# Reading a nanobody interface on arsenate reductase

A lone aspartate stood out on one helical face of arsenate reductase from Imperialibacter, a negative charge near serines, a threonine and an alanine. This enzyme was the target for a series of nanobody variants. Every structure and binding effect described here was predicted by computation, and none was measured in a laboratory.

Target sequence: MSSLQTHSRVAIFIYSRAKVRDRKLLARAEALNVKLKKIDIDAEKLTSTHFASLASDMTVDVCDLIDPRIIEGYKISDTEGTLKLINKNPELLKTPIVVTSERVKYIGDYGDLEAIDQLFSPSVKSNL

Starting nanobody: EVKLVESGGGLVQPGGSLRLSCAASGFLFGRNTMGWYRQTPGKQRDLVADINVLGDTNYGDSVKGRFTISRDNTKNTVYLQMNSLKPEDTAVYYCAAKNIWIEEIDYWGQGTQVTVSS

The predicted pose of the binder on its target:
């Protein structure tokens, strides 16, 4: 018996089609038995609410969402200014990011391929 | 282990006030638009108020000016201050957490009864 009846069976995969690493990680995630909503940041702009939510859920500062391969050493703690920068330049976002009902995780390298499986490790029988 | 636990409901006379609280646990609170919905028997749940992660609020037309939603992210709690209560506000009030990525409710609380009667 569950008093909470709404389940999110869809995992969100935020990526850039321009990044070869992101496309390879997406292909790995698509091979899992999990329903994905794919968000390509080169085609869809995310809102400031989305970026603030990512930072909050990952327990990091908004500046930590900036891809260090694009802006090395970004340390500005101006949350509003950082959100505006990312809002205008979505490619600055670290990608890929996986969002599930319980976790948000940046996938930083191929070692994190194992982490993708863990992010989608189902408790499916216990969630009916 | 996800829980949304409502409290603060009860019986109140018309014109009175109540404050509802919803304590959240077992999930990431900061990504959710939190909201209050209400339901009378035989009807669908109607939005009363919601508040997003940035603090922006939205209210149902019948409660604007009388109800105020707020959130405290450090306590993982959302509140509904209900003033100038009317008999038509009688309902079960549910706390809900909406997934901003797919715009669907992820979690519902079990509800708390609010009864406004003479």
């Amino acid at each position: 018996m569950s008093s909470l009846q709404t389940h999110s069976r869809v995992a969100i995969f935020i990526y850039s089609r321009a990044k070869v690493r992101d496309r390879k990680l997406l292909a790995r995630a698509e091979a899992l038995n999990v329903k994905l909503k794919k968000i390509d940041i080169d085609a869809e702009k995310l809102t400031s609410t989305h970026f603030a939510s990512l930072a909050s859920d990952m327990t990091v500062d908004v500046c930590d969402l900036i891809d260090p391969r694009i802006i090395e050493g970004y340390k500005i703690s101006d949350t509003e200014g950082t959100l505006k920068l990312i809002n205008k330049n979505p490619e600055l976002l670290k990608t890929p990011i996986v969002v599930t009902s319980e976790r948000v995780k940046y996938i930083g390298d191929y070692g994190d391929l194992e982490a993708i499986d863990q992010l989608f490790s189902p408790s499916v029988k216990s969630n009916l | 282990e996800v829980k949304l636990v409502e409290s603060g409901g009860g019986l109140v006379q018309p014109g009175g006030s109540l404050r509802l609280s919803c304590a959240a646990s077992g999930f990431l609170f900061g990504r959710n638009t939190m909201g209050w919905y209400r339901q009378t028997p035989g009807k669908q749940r109607d939005l009363v108020a919601d508040i997003n992660v940035l603090g922006d609020t939205n209210y149902g037309d019948s409660v604007k000016g009388r109800f105020t939603i707020s959130r405290d992210n450090t306590k993982n709690t959302v509140y509904l201050q209900m003033n100038s209560l009317k008999p038509e506000d009688t309902a079960v009030y549910y706390c809900a957490a909406k997934n901003i990525w797919i715009e669907e409710i992820d979690y519902w609380g079990q509800g708390t009864q609010v009864t406004v009667s003479s």

Residues were numbered sequentially along each chain, without an antibody numbering scheme. Each trial made one mutation in a binding loop (CDR1, CDR2 or CDR3) of the current lead, meaning the best design up to that point, and was judged against that lead.

## Hydrophobic side chains in CDR3 and CDR2

Trial 1 made Trp101Gln in CDR3 of the starting nanobody, whose placement on the target was too uncertain to assign the tryptophan any contacts. The variant was a poorer predicted binder, and Trp101 stayed. It too lacked a reliable pose, so no contact could explain the cost of exchanging a large aromatic ring for a polar amide.

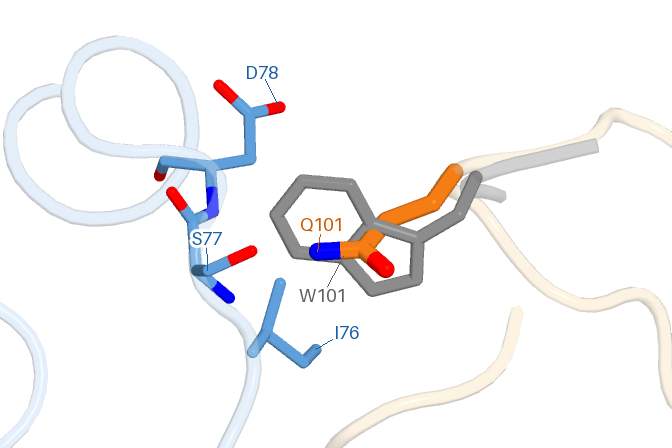
Trp101Gln near target Ile76, Ser77 and Asp78, with the old binder laid onto the new pose, the old side chain in gray, the new one in orange and target residues in blue. Each close-up shows one of several predicted models, with close polar atoms joined by dashes; the text goes by what most predictions agree on, which may be fewer bonds.

Trial 2 made Val53Ile in CDR2, where the valine likewise had no assignable partners. The result was a far better predicted binder and became the current lead. The nanobody now took a defined position, with its Ile53 against target Ala52 and Ser53. Isoleucine is one carbon larger than valine, and that extra reach probably let it meet these short helical side chains.

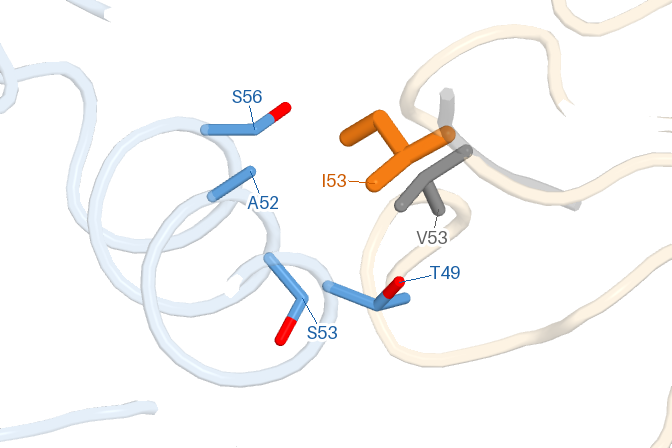
Val53Ile beside target Thr49, Ala52, Ser53 and Ser56.

In trial 3, Ile102Gln replaced a CDR3 residue that only grazed target Ile12 and Lys37. The mutation was predicted to be harmful and was dropped. Gln102 lay against target Leu4, and binder Arg31 gained a salt bridge to target Asp57. However, binder Leu28 and Arg31 both stopped packing against target Ser101, and Leu28 lost its backbone hydrogen bond to that residue. A flexible amide may have suited the neighborhood of Ile12 poorly, with effects reaching CDR1.

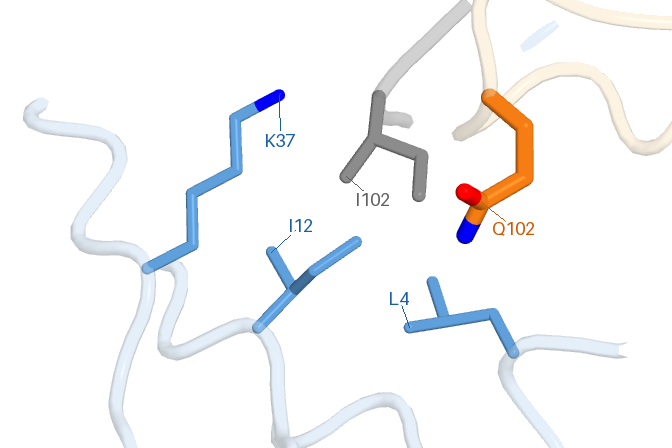
Ile102Gln with target Leu4, Ile12 and Lys37.

## CDR1 and CDR2 along the target helix

Trial 4 introduced Gly30Arg in CDR1, where the glycine backbone had hydrogen-bonded to target Asp57. This variant was a far poorer predicted binder, so Gly30 remained. No dependable pose emerged. Although arginine can pair with aspartate, the loop probably needed the close approach or unusual backbone angles that glycine allows.

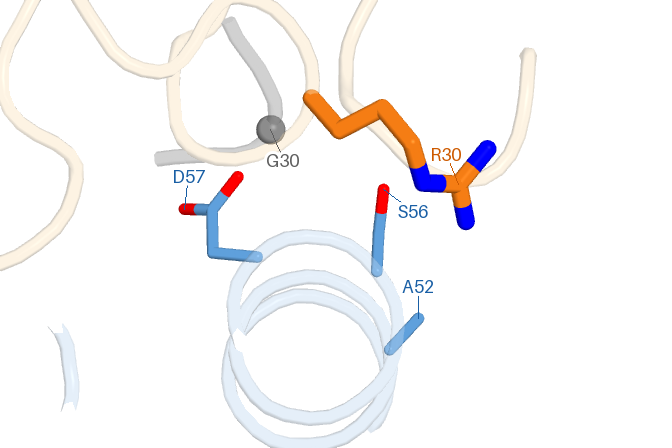
Gly30Arg, with the variant laid onto the earlier design's pose, near target Ala52, Ser56 and Asp57.

Trial 5 tested Asn52Leu in CDR2. The asparagine had both packed against target Thr49 and formed a hydrogen bond with it. Its replacement was predicted to be very harmful and was rejected, and the nanobody could no longer be placed with confidence. Leucine is similar in size but has no polar group, which suggested that the bond to the threonine mattered.

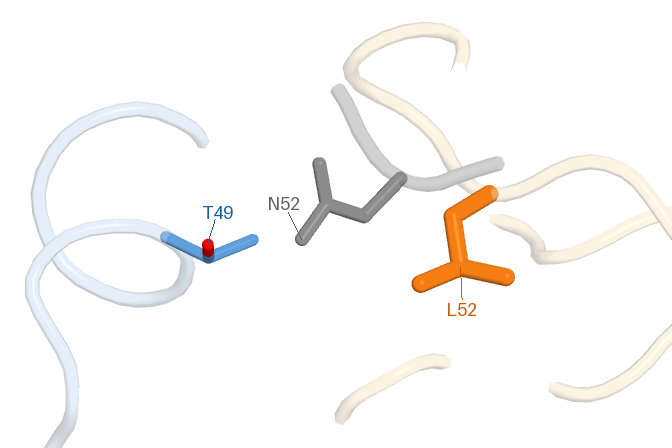
Asn52Leu next to target Thr49.

In trial 6, Asn52Gly removed the side chain that had made those two contacts with target Thr49. A far poorer predicted binder resulted, again without a settled pose, and Asn52 was retained. Since neither a nonpolar substitute nor an empty space served, the position seemed to need a hydrogen-bonding group at the asparagine's reach.

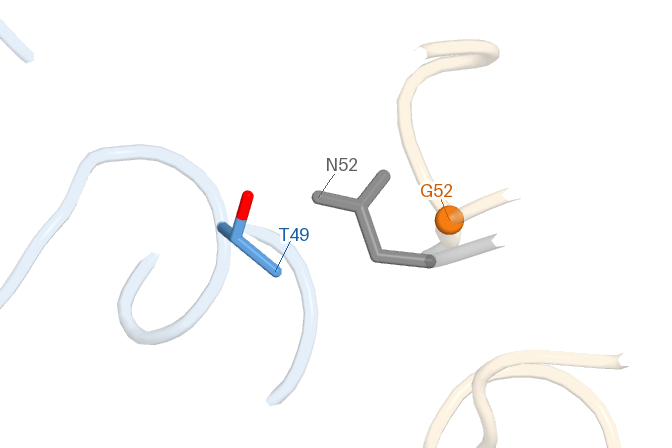
Asn52Gly next to target Thr49.

Trial 7 made Arg31Ser in CDR1. The arginine had rested against target Ser101 while its backbone bonded to target Asp57. The mutation was predicted to be helpful, and this variant became the current lead. Ser31 kept the backbone bond and added a side-chain hydrogen bond to Asp57. The backbone of binder Gly30 also gained a bond to target Ser53, although binder Leu28 lost its backbone bond to target Ser101. A small hydroxyl probably let the loop sit snugly around the carboxylate.

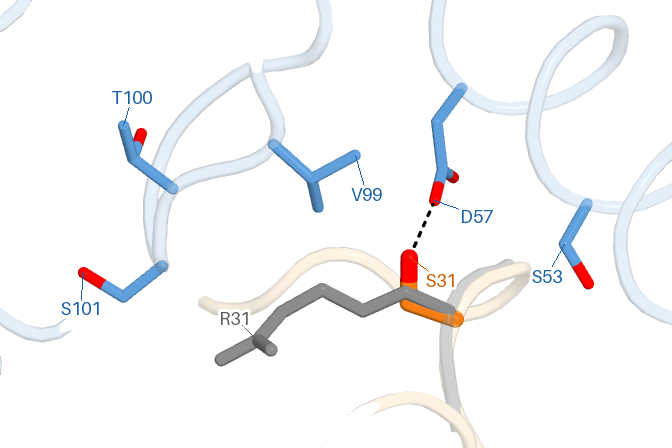
Arg31Ser among target Ser53, Asp57, Val99, Thr100 and Ser101.

Trial 8 changed that serine, with its two bonds to target Asp57, through Ser31Glu. The variant was a poorer predicted binder and was set aside. Glu31 packed against target Asp57 and Val99, bringing two negative charges together. Binder Leu28 recovered its backbone bond to target Ser101, but binder Gly30 lost its bond to Asp57, and binder Ile53 came away from target Ala52 and Ser53. Charge repulsion plausibly loosened both loops from the helix.

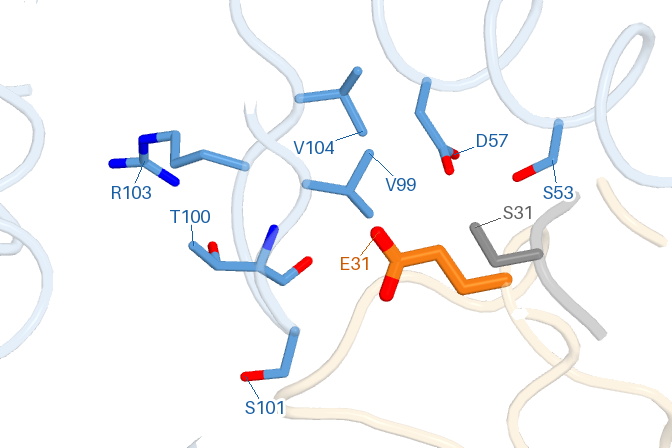
Ser31Glu with nearby target residues, including Ser53, Asp57, Val99 and Ser101.

In trial 9, Leu54Asn altered a CDR2 leucine that lay across target Ser48, Thr49 and Ala52. The change was predicted to be harmless but offered no clear gain, so the current lead kept its leucine. Asn54 hydrogen-bonded to Ser48. Elsewhere, binder Leu28 regained its backbone bond to target Ser101 and binder Ile100 reached target Thr49, while binder Trp101 lost contact with target Leu46. This partly polar patch apparently accepted either packing or a hydrogen bond.

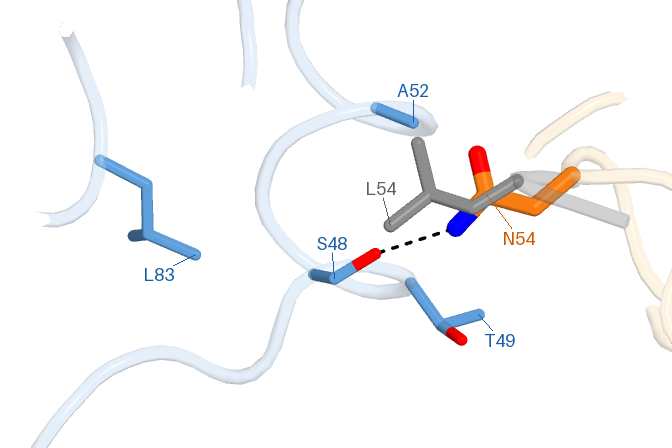
Leu54Asn beside target Ser48, Thr49, Ala52 and Leu83.

## CDR3 beside the target's N-terminal region

Trial 10 made Ile102Tyr, replacing the isoleucine that brushed target Ile12 and Lys37. This gave a better predicted binder, which took over as the current lead. Tyr102 packed against Ile12 and hydrogen-bonded to the backbone of target Val10. Binder Ile100 also gained contact with target Thr49, as did binder Tyr107 with target Leu4. Tyrosine probably suited the spot because it combined a broad packing surface with a polar tip, whereas isoleucine lacked the tip and glutamine lacked the ring.

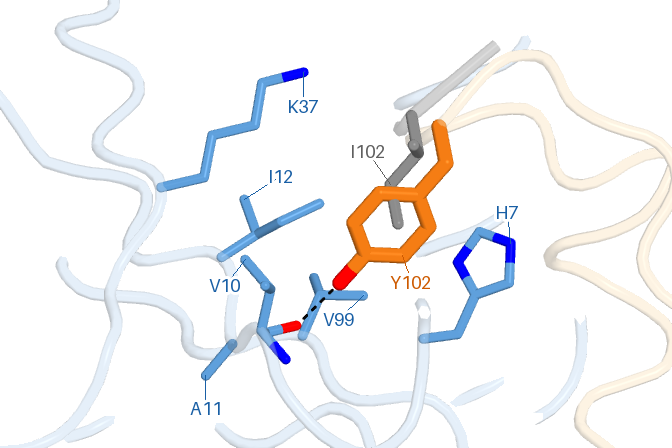
Ile102Tyr among target His7, Val10, Ala11, Ile12, Lys37 and Val99.

In trial 11, Asn99Gln lengthened a CDR3 residue that had no consistent contact with the target. The mutation was predicted to be harmful and was not kept. Gln99 only skimmed target Ser101. Binder Tyr102 gained a bond to the backbone of target Val99 and packing against target Thr100, while binder Tyr107 left target Leu4. These mixed changes did not clearly explain the result.

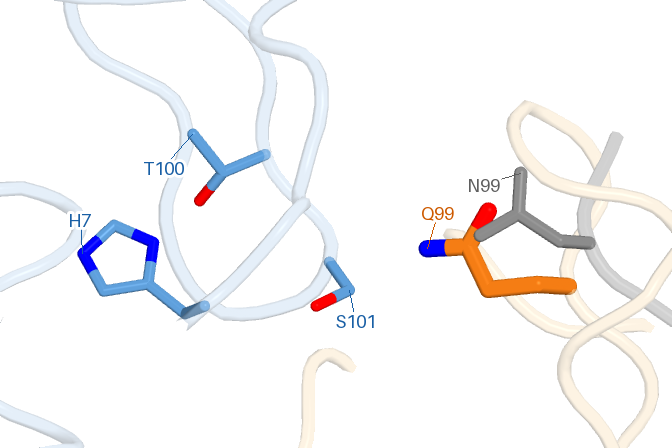
Asn99Gln near target His7, Thr100 and Ser101.

Trial 12 tried Ile105Leu at another CDR3 position without a regular target partner. Predicted binding was essentially unchanged, and the current lead stayed as it was. Leu105 settled against target His7, while binder Tyr102 and Tyr107 gained and lost the same contacts as in trial 11. Because those shifts accompanied both a harmful mutation and a harmless one, they were a weak guide to the outcome.

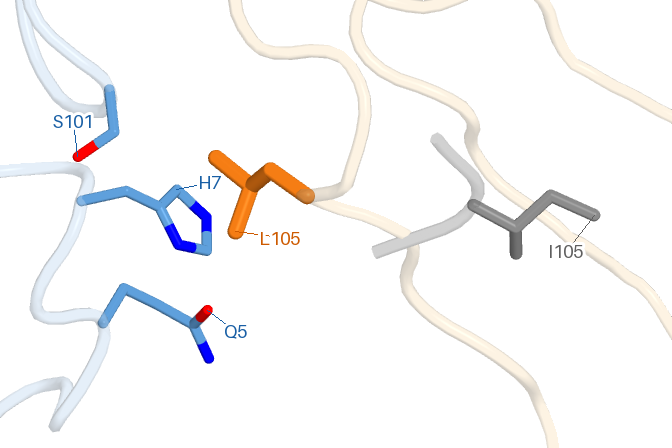
Ile105Leu, with the old binder laid onto the new pose, near target Gln5, His7 and Ser101.

## The helix face and the neighboring hydrophobic patch

Trial 13 made Ser31Asp in CDR1, where the serine held target Asp57 through both backbone and side chain. The variant was a far poorer predicted binder and was discarded. Asp31 hydrogen-bonded to target Ser53 but sat close to the like charge of Asp57, and binder Gly30 lost its bond to that aspartate. Binder Tyr102 again picked up target Val99 and Thr100. Repulsion was the likely cause, and the shorter aspartate may have had less freedom than glutamate to turn its charge away.

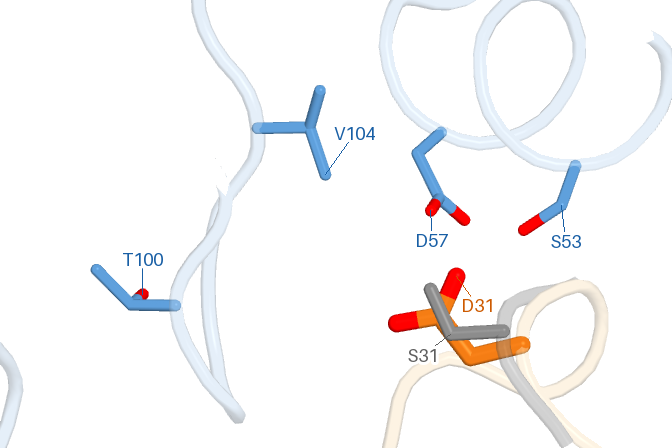
Ser31Asp with target Ser53, Asp57, Thr100 and Val104.

In trial 14, Ile53Phe placed an aromatic ring where the CDR2 isoleucine touched target Ala52. The swap was predicted to be harmful, so Ile53 remained. Phe53 contacted both Ala52 and target Ser56, but binder Ile100 lost its packing against target Thr49. The ring may have been too bulky to let the neighboring loop lie as closely against the helix.

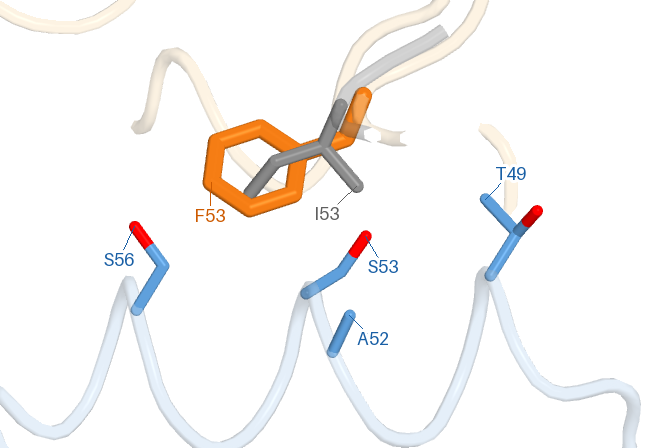
Ile53Phe beside target Thr49, Ala52, Ser53 and Ser56.

Trial 15 made Trp101Asn in CDR3. In the current lead, the tryptophan lay among target Ile12, Ile14, Ile39, Leu46, His50, Leu54 and Val99. The mutation was predicted to be very harmful and was rejected, and the variant had no trustworthy pose. A small polar amide presumably could not fill this largely nonpolar pocket between helix and strands, a reading consistent with the glutamine in trial 1.

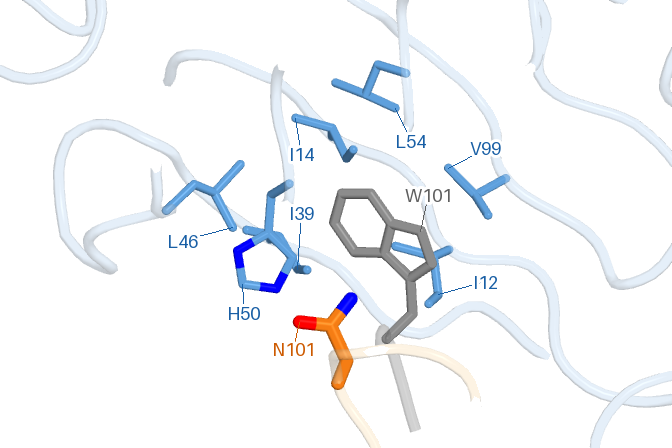
Trp101Asn, with the variant laid onto the earlier design's pose, among target Ile12, Ile14, Ile39, Leu46, His50, Leu54 and Val99.

In trial 16, Ile53Gly removed the CDR2 side chain that rested on target Ala52. The outcome was a far poorer predicted binder, which went no further. Gly53 made only glancing contact with target Thr49. The backbone of binder Ile100 gained a bond to target His50, while that of binder Gly30 lost its bond to target Ser53. Taken together, the variants at binder position 53 suggested a narrow size preference, with glycine and valine too small and phenylalanine too large.

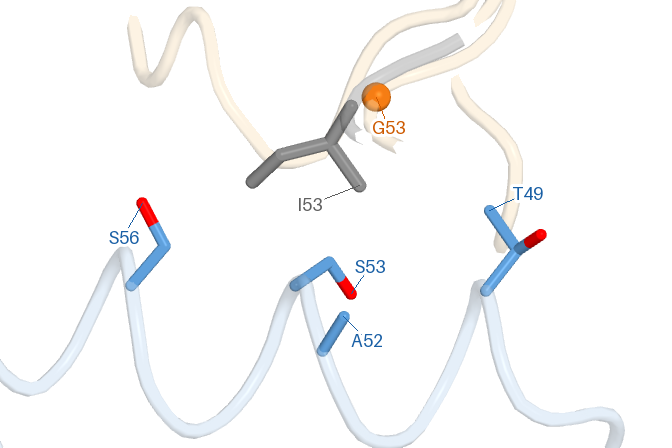
Ile53Gly beside target Thr49, Ala52, Ser53 and Ser56.

Trial 17 tested Ile100His in CDR3, where the isoleucine leaned on target Thr49 and His50. Histidine was predicted to be harmful there, and Ile100 stayed. His100 kept both contacts and added a hydrogen bond to target Ser53, while binder Tyr102 gained one to the backbone of target Val99. Binder Gly30, however, lost its own bond to Ser53. The histidine may have competed with CDR1 for that serine while offering a less hydrophobic surface.

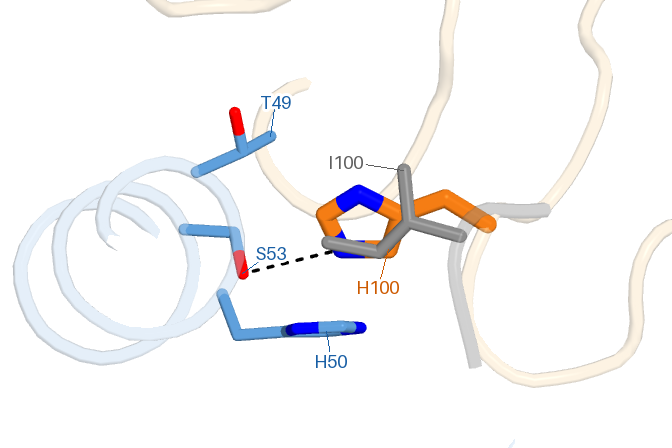
Ile100His with target Thr49, His50 and Ser53.

Trial 18 made Ser31Asn, putting a neutral amide in place of the CDR1 hydroxyl bonded to target Asp57. This was a poorer predicted binder, and Ser31 was retained. Asn31 bonded instead to target Ser53 and the backbone of target Thr100. Binder Leu28 and Ile100 gained backbone bonds to target Ser101 and His50, respectively, but binder Gly30 lost its bond to Asp57. Packing also lapsed between binder Asn52 and target Thr49, and between binder Tyr107 and target Leu4. Avoiding negative charge therefore seemed insufficient, and serine's small size and bonding geometry probably mattered too.

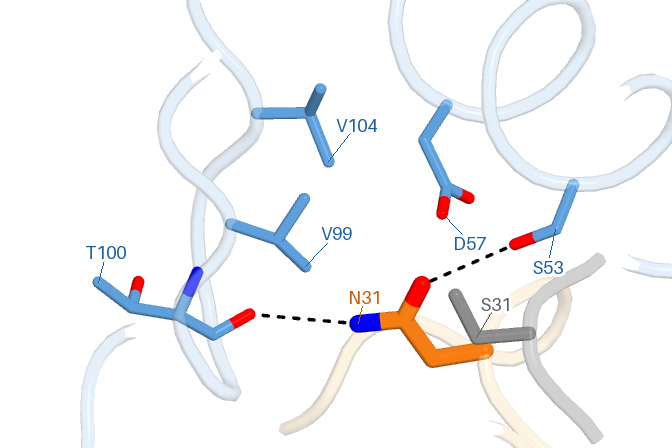
Ser31Asn among target Ser53, Asp57, Val99, Thr100 and Val104.

## The whole interface

The best design overall was the lead from trial 10, carrying Val53Ile, Arg31Ser and Ile102Tyr. It was a far better predicted binder than the starting nanobody, and its interface was modelled with confidence.

Final nanobody: EVKLVESGGGLVQPGGSLRLSCAASGFLFGSNTMGWYRQTPGKQRDLVADINILGDTNYGDSVKGRFTISRDNTKNTVYLQMNSLKPEDTAVYYCAAKNIWYEEIDYWGQGTQVTVSS

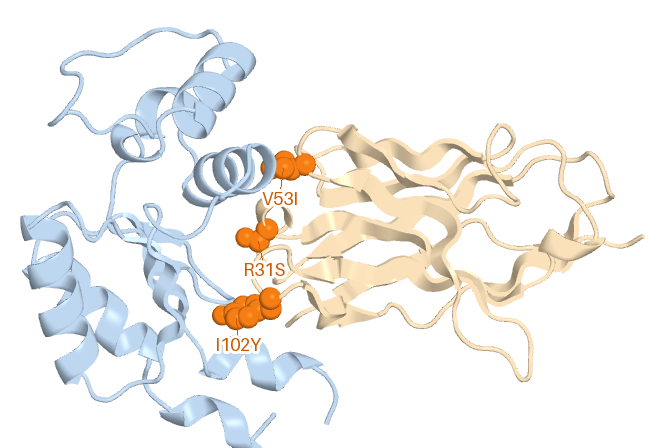
The whole final complex, with the target in pale blue, the binder in pale orange and the side chains that differ from the start as orange spheres.

In CDR3, the predictions favored a large aromatic residue, Trp101, in the target's hydrophobic pocket. Beside it they favored aliphatic Ile100 against target Thr49 and His50, and Tyr102 with its ring on target Ile12 and a hydrogen bond to the backbone of target Val10.

Along the target helix, they favored a close fit. In CDR1, this meant Gly30 and the small hydroxyl of Ser31 at target Asp57. In CDR2, it meant the amide of Asn52 at target Thr49 and the medium-sized, nonpolar Ile53 at target Ala52. Binder positions 54 and 105 each tolerated the one alternative tried, while binder Leu28 and Tyr107 made contacts whose value was never tested directly.

The predictions disfavored negative charge or longer side chains facing target Asp57, loss of the amide at binder position 52, a smaller or bulkier residue at 53, lengthening at 99, histidine at 100, and polar amides at 101 or 102. Above all, they favored side chains that fitted their own patch while leaving the other loops' contacts with the helix in place.